# Fitting an antibody to UPF0235 protein C0608_04905

How does an antibody grip a surface where nonpolar side chains lie among hydroxyl groups and charges of both signs? Covering a polar group displaces water, so the binder generally has to offer a partner in return. The strands and loops of this site on UPF0235 protein C0608_04905, from a Deltaproteobacteria bacterium, pose that problem. All structures and binding outcomes here are computed predictions, not measurements.

Target: MPALPPWLTSSPDGLLLSIWAKPRASRTKLAGERDGALAVALAAPPVDGEANAELVKFFSKLLGTPKKNISVAKGATGRSKTLLISGVSEEEALKILTAY

Starting antibody Fv: VH: EVQLLESGGGLVQPGGSLRLSCAASGFTFDNTEESWVRQAPGKGLEWVSAIYVDTGKIYYADSVKGRFTISRDNSKNTLYLQMNSLRAEDTAVYYCAKRDIKLPDSDFWGQGTLVTVSS VL: DIVMTQSPDSLAVSLGERATINCKSSQSLKYPNVPGNMLAWYQQKPGQPPKLLIYWADNRASGVPDRFSGSGSGTDFTLTISSLQAEDVAVYYCQQLYTAVRTFGQGTKVEIK

In silico complex, binder last:
């Protein structure tokens, strides 16, 4: 099996995705890696609730899993965030996120 | 408000069987881990079993594998623990616990039901 | 299974003083490249079910007073009660969240000195 990237880990509750959030973008997109995290440009102001909502919306659409399956498990305040994602296999998530 | 109520405890002889129930009222969680945790009198907590409702994955402590079966009835929002081949060391208060897996601080417990295994 | 060992087994602390409880796991509870450690702390008061205090080693659960804090990494973790109150008399348990087969420490009883 290929080694997992530093920003993706499996846990009993689902996938853990390490994020570095960059607010105030014109559109939300994946923006490479930063310090082992998946960098995400966010079309949202640097207000924690709005940034977190935009992240959930973006990954729900990208990974094809309902918003209720995604949460900000750590880092609700701040740029460094951990998402918990269920309803998507490790293999499928890796395929989608690396082909972006 | 979520409330969990265990039932089915009682006195049983070694080798016997009991089925515990945990009925939930209030909110239903779409994506839950539901578990049984027991506590022998004067002793610490012991995790027994869990089920992940969305995936159907089931896990057991080694001490109960092959003897206990966790299940649920989705239509009744009720969790069960079928306990067979009971032993004296299974004597404990049995708690059911539920949590929303998307919320790491989610924490709901019942008040427990006593199972006594004695000759 | 991951073995969780707490120390001390019991602790008597004067009101307003600091209480410190240690928990050691038989293997690391840190996922690679995830900033959190997969450990929880629970409080159980006499006659009550357990209540979650700390998740992922250092995050207070909703409604938990600021005097409770968790720290540590890898295999060594600490629960601190910075100024013990009368209502903090309880047994405290650590629990590993690393595997789906959860395990608790044996518990630490905290009493007023």
């Amino acid at each position: 099996m290929p080694a997992l990237p530093p920003w993706l880990t499996s846990s009993p509750d689902g996938l853990l995705l390490s994020i570095w959030a960059k607010p105030r973008a014109s559109r939300t997109k994946l923006a490479g890696e930063r310090d082992g995290a998946l960098a995400v440009a966010l079309a949202a102001p640097p207000v924690d609730g709005e940034a977190n909502a935009e992240l959930v919306k973006f990954f729900s659409k990208l990974l094809g899993t309902p918003k209720k399956n995604i949460s900000v498990a750590k880092g609700a305040t701040g740029r460094s965030k951990t998402l918990l994602i269920s309803g998507v296999s490790e293999e499928e998530a890796l395929k989608i996120l690396t082909a972006y | 408000e979520v409330q969990l109520l265990e039932s089915g405890g009682g006195l049983v002889q070694p080798g016997g069987s009991l089925r515990l129930s945990c009925a939930a009222s209030g909110f239903t969680f779409d994506n839950t881990e539901e578990s049984w945790v027991r506590q022998a009198p004067g002793k610490g907590l012991e995790w027994v079993s869990a089920i992940y409702v969305d995936t159907g994955k089931i896990y057991y402590a080694d001490s109960v594998k092959g003897r206990f079966t966790i299940s649920r009835d989705n239509s009744k929002n009720t969790l069960y623990l079928q306990m067979n081949s009971l032993r004296a060391e299974d004597t404990a208060v049995y708690y059911c616990a539920k949590r929303d897996i998307k919320l790491p601080d989610s924490d709901f417990w019942g008040q427990g039901t006593l199972v006594t295994v004695s000759s | 299974d991951i073995v969780m060992t707490q120390s001390p087994d019991s602790l008597a602390v004067s009101l307003g003083e600091r209480a410190t409880i240690n928990c050691k796991s038989s293997q690391s509870l840190k996922y690679p490249n995830v900033p959190g450690n997969m450990l929880a702390w629970y409080q159980q008061k006499p006659g009550q079910p357990p209540k979650l205090l700390i998740y992922w080693a250092d995050n207070r659960a909703s409604g938990v007073p600021d005097r409770f804090s968790g720290s540590g990494s890898g295999t060594d973790f600490t629960l601190t009660i910075s100024s013990l109150q009368a209502e903090d008399v309880a047994v405290y348990y650590c629990q590993q969240l690393y595997t789906a087969v959860r395990t608790f420490g044996q518990g630490t009883k905290v009493e007023i000195k």

Binder residues are marked HC (heavy chain) or LC (light chain) and numbered sequentially along each chain; unmarked residues belong to the target. Each round modifies the template, the best design so far.

## HC Lys102→His, LC Asn33→Val

Tighter or looser binding after these substitutions? Much tighter, by prediction, and both enter the template.

In CDR-H3, HC Lys102 rests against target Lys68 and hydrogen-bonds to Ser71 through backbone. Histidine's compact polar ring fits against Asn69, Ile70, Ser71 and Leu84, hydrogen-bonding to Ser71, Ser86 and the Asn69 backbone. In CDR-L1, LC Val33 trades Pro6 contact and a Ser18 hydrogen bond for packing against Trp7, Leu8, Thr9 and Leu16. Either substitution could contribute.

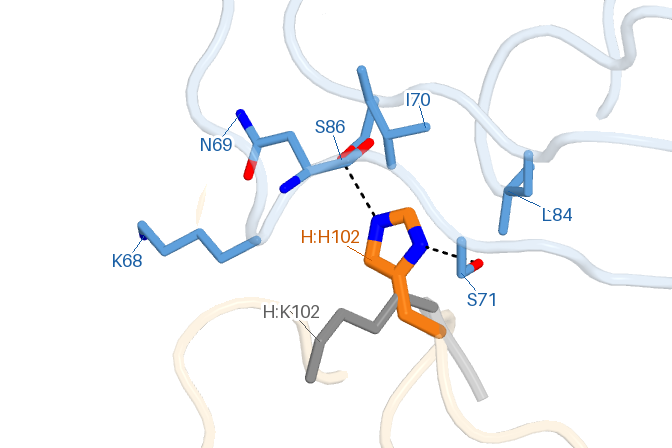
HC Lys102→His near target Asn69, Ser71 and Ser86, with the old side chain gray, the new orange and target residues blue. The close-ups each come from a single predicted structure, whose polar contacts are dashed; the discussion ignores those that don't recur across predictions.

## HC His102→Asn, LC Trp56→Glu, LC Thr99→Val

Would you expect this trio to loosen the hold? Yes, the predicted hold loosens greatly.

HC Asn102 still bonds to Ser71 but loses Leu84 and Ser86. In CDR-L2, LC Glu56 gives up tryptophan's packing against Ala73 and Lys74, while LC position 99 grazes Pro12 either way. Losing two rings plausibly explains the drop.

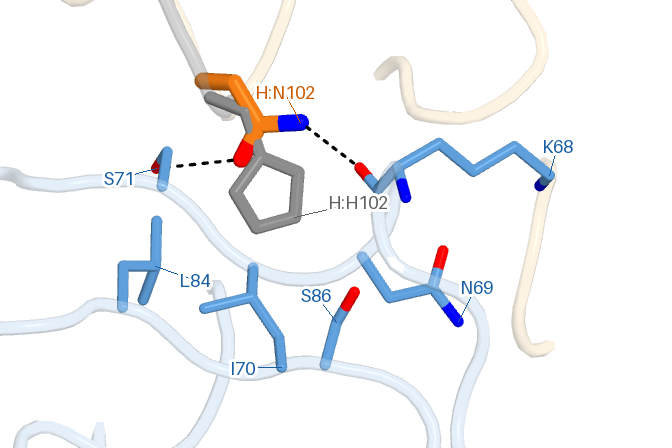
HC His102→Asn beside target Lys68, Ser71 and Leu84.

## HC His102→Trp, LC Pro35→Ser, LC Arg102→Val

Do these substitutions make the binder stick better? No, predicted binding is far worse.

They remove the histidine, a proline lying against Lys74 and an arginine paired with Asp13. The variant cannot be placed reliably on the target, so its contacts are unknown.

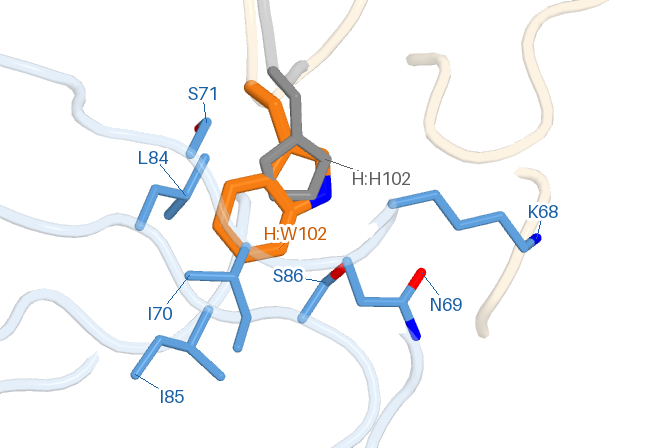
HC His102→Trp, overlaid on the template's pose, near target Asn69, Ser71 and Leu84.

## HC Glu33→Tyr, HC Asp54→Ser, HC His102→Gln

Is this combination enhancing, neutral or detrimental? Strongly detrimental to predicted affinity.

HC Gln102 keeps histidine's partners and adds backbone hydrogen bonds. However, HC Tyr33 and HC Ser54 make no lasting contact, HC Asn31 loses bonds to Lys68 and Asn69, and HC Arg99 loses its Asp13 salt bridge. The damage may therefore arise away from the glutamine.

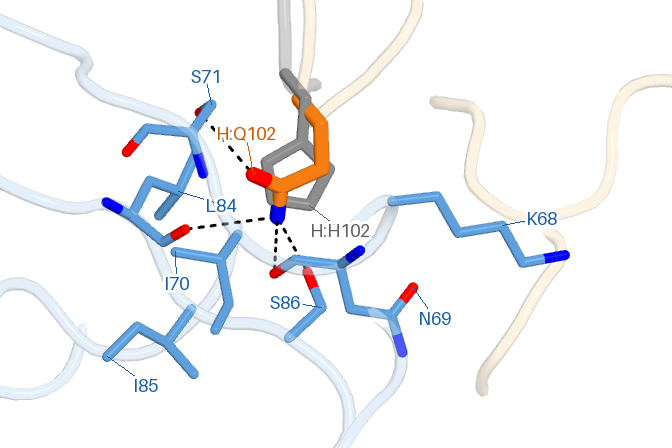
HC His102→Gln among target Asn69, Ser71, Leu84 and Ser86.

## HC His102→Phe, LC Val33→Asn, LC Asn37→Ser

Tighter or looser with these three? Much looser, in the model.

HC Phe102 covers the same residues as histidine, but its ring cannot supply the hydrogen bonds, suggesting that packing alone is insufficient here. LC Asn33 swaps valine's packing for bonds to Pro6 and Ser18. LC position 37 stays off the target.

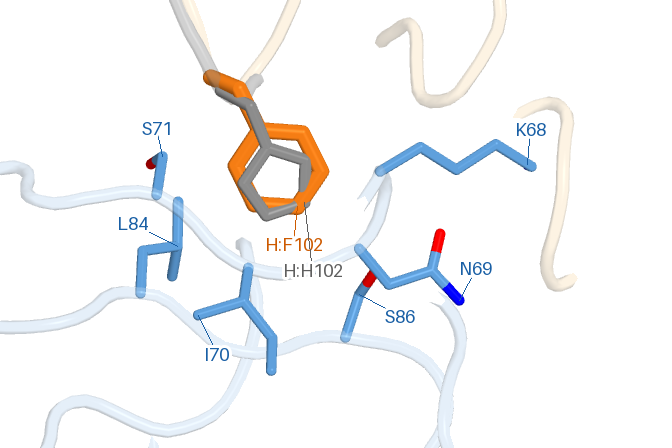
HC His102→Phe against target Asn69, Ile70, Ser71 and Leu84.

## HC Tyr52→Ser, LC Trp56→Ser

Would you expect two serines to loosen the grip? Yes, the computed grip loosens sharply.

In CDR-H2, HC Tyr52 covers Pro12 and Asp13 and hydrogen-bonds to the latter; LC Trp56 covers Ala73 and Lys74. Neither serine keeps these contacts, probably because it is too short.

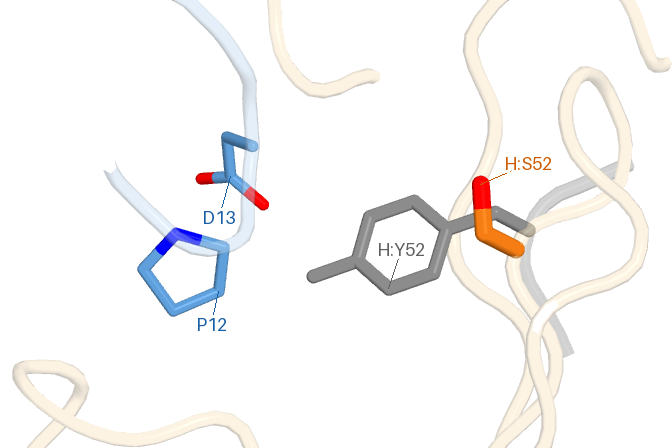
HC Tyr52→Ser beside target Pro12 and Asp13.

## HC His102→Pro, LC Val33→Asn, LC Met38→Ala

Does this set help the binder stick? No, it makes predicted binding far worse.

HC Pro102 has only Lys68 packing and a backbone bond with Ser71, much like the original lysine. LC Asn33 regains Pro6 and Ser18, and LC position 38 has no stable partner. Losing histidine's network is the likeliest cause.

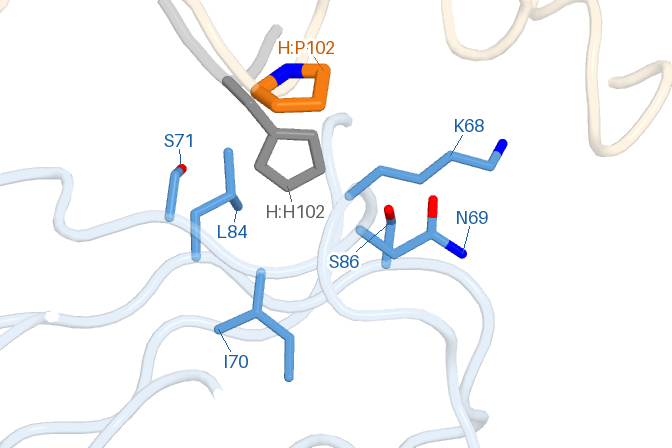
HC His102→Pro near target Lys68 and Ser71.

## HC Ser106→Lys, HC Asp107→Val, LC Val33→Asn

How would you classify these: enhancing, neutral or detrimental? Enhancing for predicted affinity, and all three join the template.

LC Asn33 exchanges valine's packing for Pro6 contact and backbone-mediated bonds with Pro6 and Ser18, while LC Val34 regains Thr9. Neither HC position engages the target, so the source of the gain is unclear. Valine is evidently dispensable, which points toward histidine in the first round.

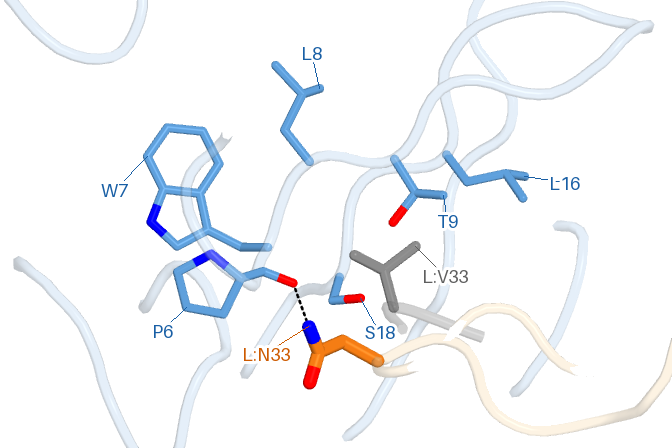
LC Val33→Asn among target Pro6, Thr9, Leu16 and Ser18.

## HC Glu34→Asp, HC Asp105→Glu, LC Asn59→Asp

Tighter or looser after these substitutions? Neither, really: predicted binding is about the same, and the template stands.

LC Asp59 turns a glancing contact with Lys74 into a salt bridge, while both HC positions remain out of contact. The bridge may be worth little, or the other substitutions may offset it.

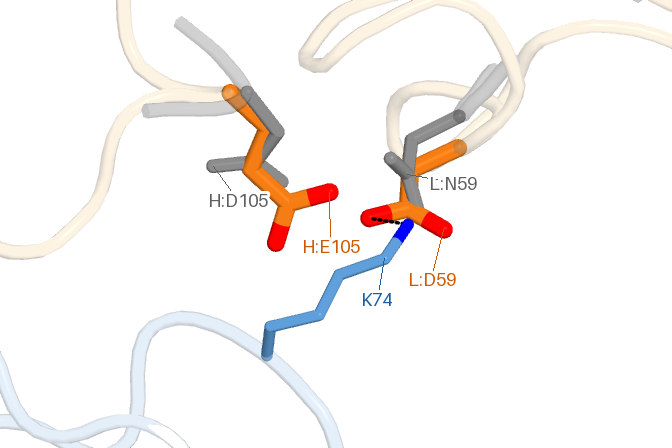
LC Asn59→Asp and HC Asp105→Glu, with target Lys74.

## LC Tyr31→Ile, LC Trp56→His, LC Thr99→Val

Should these changes loosen the hold? Yes, the modelled hold loosens.

LC Tyr31 spans Thr9, Ser11 and Leu16, whereas isoleucine reaches only Thr9. LC His56 merely brushes Ala73, and LC Val99 still skims Pro12. The smaller side chains at LC positions 31 and 56 seem to cover too little of the strands.

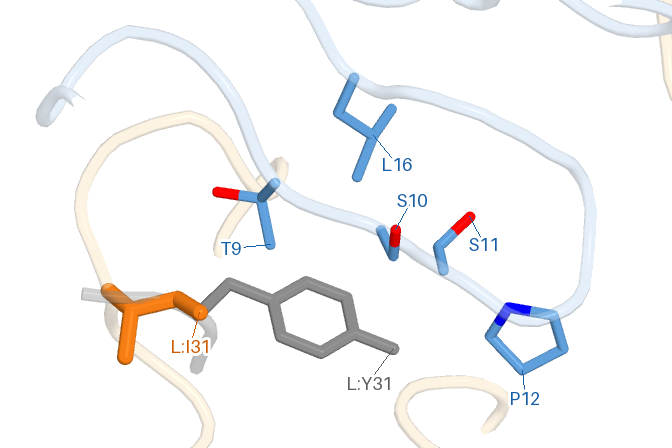
LC Tyr31→Ile over target Thr9, Ser11 and Leu16.

## HC Phe29→Tyr, HC Leu103→Glu, LC Asn59→Asp

Does the binder stick better with these three? Yes, predicted binding improves, and the template takes all three.

LC Asp59 again forms a salt bridge with Lys74, and neither HC position makes a lasting contact. Because the same bridge earlier came with no net gain, contacts alone do not explain the improvement.

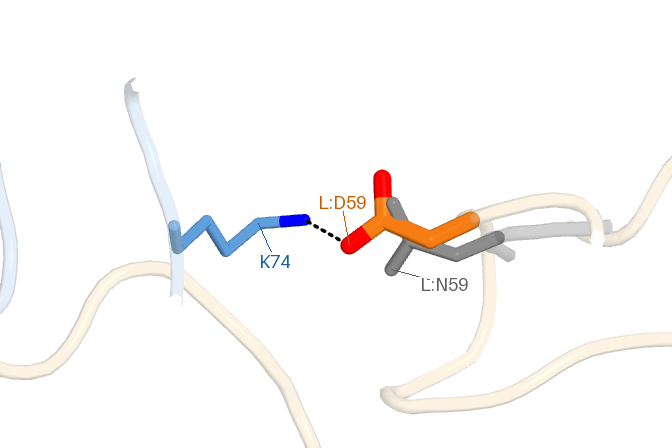
LC Asn59→Asp beside target Lys74.

## HC Asp100→Val, HC His102→Gly, LC Pro35→Glu

Enhancing, neutral or detrimental for affinity? Detrimental, by prediction.

With no side chain, HC Gly102 makes just a backbone bond with Ser71. LC Glu35 only grazes Lys74, Ser80 and Thr82, where proline sat against Lys74. HC position 100 has no steady partner, so the other two losses are likelier causes.

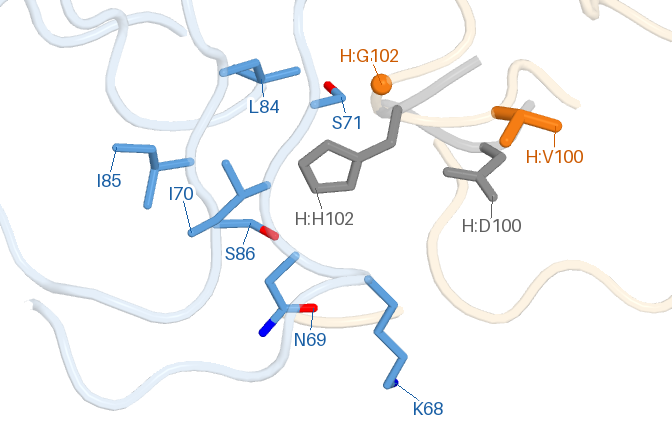
HC His102→Gly and HC Asp100→Val, with target Asn69, Ser71 and Leu84.

## HC Asn31→Val, HC Tyr52→Met, LC Tyr31→Trp

Tighter or looser with this combination? Looser, as computed.

HC Val31 cannot replace asparagine's hydrogen bonds to Asn69 and Ser86, and HC Met52 loses Asp13 and scarcely reaches Pro12. LC Trp31 keeps tyrosine's contacts and adds Pro12, apparently without making up the difference.

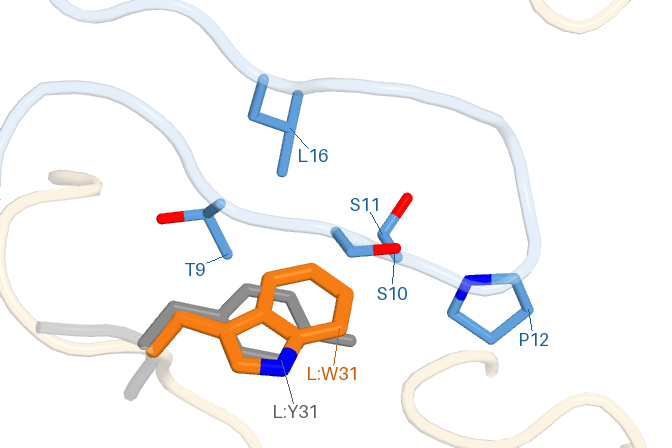
LC Tyr31→Trp over target Thr9, Ser11, Pro12 and Leu16.

## HC Tyr52→Phe, LC Asp59→Ile

Would you expect this pair to weaken the hold? Yes, it is predicted to weaken.

HC Phe52 still lies against Pro12 but, lacking a hydroxyl, loses Asp13. LC Ile59 forfeits the Lys74 salt bridge. Each substitution deprives a target charge of a polar partner, and either could be responsible.

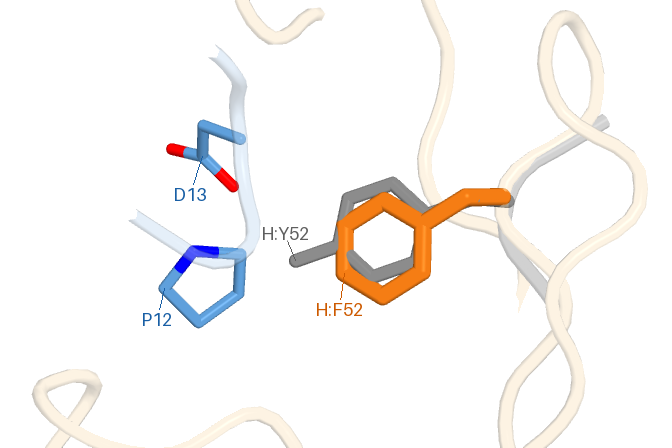
HC Tyr52→Phe beside target Pro12 and Asp13.

## HC Arg99→Thr, HC Ile101→Met

Do these CDR-H3 substitutions improve sticking? No, modelled binding is far worse.

HC Thr99 loses arginine's salt bridge with Asp13. HC Met101 stays against Asp13 but lets go of Leu84. Lost charge pairing and reduced nonpolar packing may both matter.

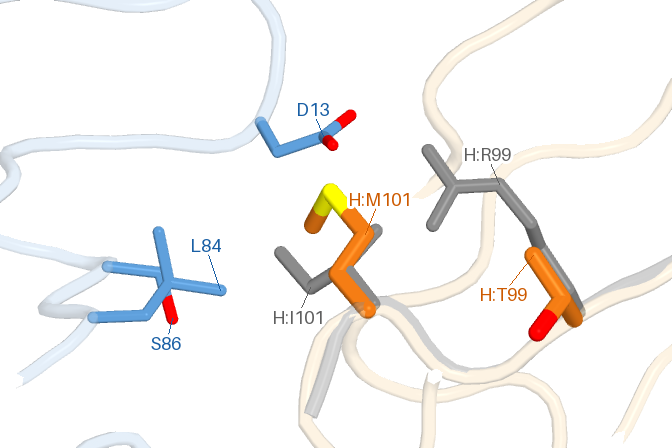
HC Ile101→Met and HC Arg99→Thr near target Asp13, Leu84 and Ser86.

## HC Tyr52→Thr, HC His102→Tyr, LC Pro35→Gln

Would you call this set enhancing, neutral or detrimental? Strongly detrimental to computed affinity.

HC Thr52 loses Pro12 and Asp13. The bulkier HC Tyr102 still meets Asn69 and Ser71 but misses Ile70, Leu84 and Ser86. LC Gln35 preserves the Lys74 packing, so suspicion falls on the HC substitutions.

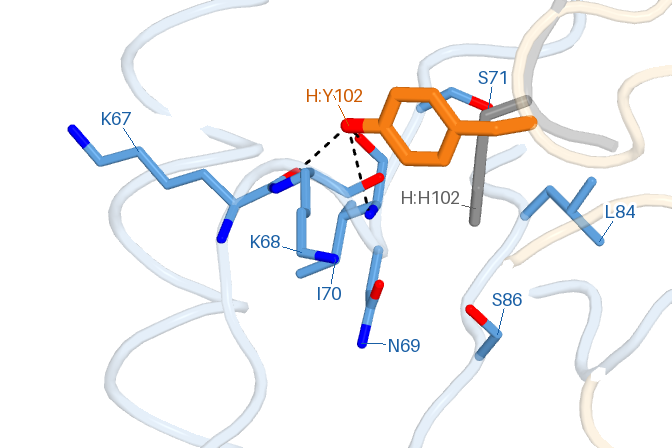
HC His102→Tyr near target Asn69, Ser71, Leu84 and Ser86.

## LC Thr99→Leu, LC Arg102→Gly

Tighter or looser after these CDR-L3 substitutions? Looser, the model predicts.

LC Leu99 brushes Pro12 just as threonine does, while LC Gly102 removes a salt bridge with Asp13. That target carboxylate appears to benefit from having both arginine partners.

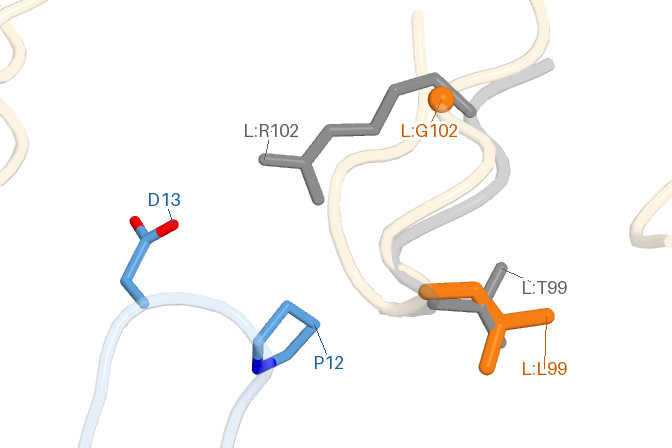
LC Arg102→Gly and LC Thr99→Leu near target Pro12 and Asp13.

## LC Asn33→Gly, LC Asp59→Tyr, LC Tyr98→Asn

Would you expect these three to loosen the grip? Yes, the predicted grip loosens.

LC Gly33 retains the backbone bond with Ser18 but loses Pro6. LC Tyr59 replaces the salt bridge with packing against Lys74 and a bond to the Gly75 backbone. LC position 98 skims Pro12 as before. The new contacts seemingly fail to repay those lost.

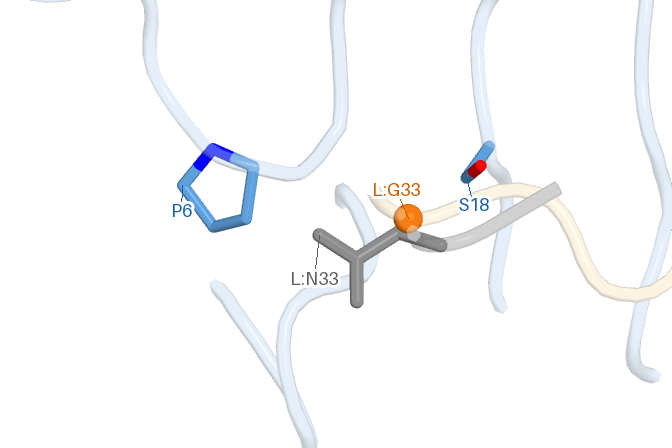
LC Asn33→Gly beside target Pro6 and Ser18.

## What this target wants from a binder

The best design carries HC Phe29→Tyr, HC Lys102→His, HC Leu103→Glu, HC Ser106→Lys, HC Asp107→Val and LC Asn59→Asp. It is predicted to bind far better than the start, with a confidently modelled interface.

Its sequence: VH: EVQLLESGGGLVQPGGSLRLSCAASGFTYDNTEESWVRQAPGKGLEWVSAIYVDTGKIYYADSVKGRFTISRDNSKNTLYLQMNSLRAEDTAVYYCAKRDIHEPDKVFWGQGTLVTVSS VL: DIVMTQSPDSLAVSLGERATINCKSSQSLKYPNVPGNMLAWYQQKPGQPPKLLIYWADDRASGVPDRFSGSGSGTDFTLTISSLQAEDVAVYYCQQLYTAVRTFGQGTKVEIK

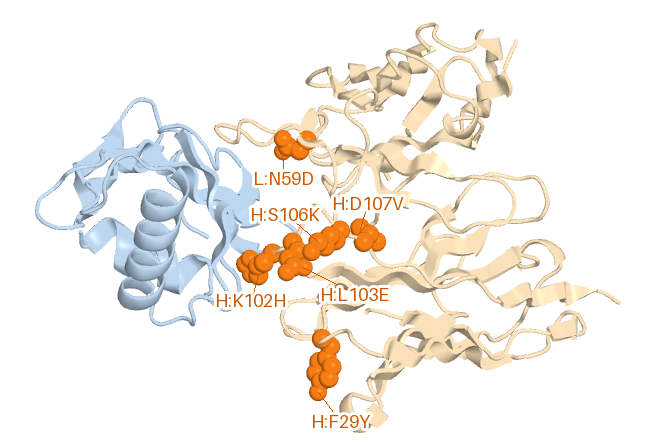
The whole complex, with the target pale blue, the binder pale orange and side chains that differ from the start as orange spheres.

The predictions favor histidine at HC position 102, both packing and hydrogen-bonding among target Asn69, Ser71, Leu84 and Ser86, supported by HC Asn31 and HC Ile101. Glutamine makes similar contacts but appears only in a much poorer combination.

Around target Asp13, they favor two positive charges, HC Arg99 and LC Arg102, plus the ring and hydroxyl of HC Tyr52. Across the strands they favor broad aromatics, LC Tyr31 and LC Trp56, with polar LC Asn33 nearby and, more tentatively, acidic LC Asp59 facing target Lys74.

Because every round combines substitutions, these individual preferences remain inferences. The predictions argue against shrinking the aromatics, removing either arginine, or replacing hydrogen-bonding groups with purely nonpolar ones where they meet the target's polar residues.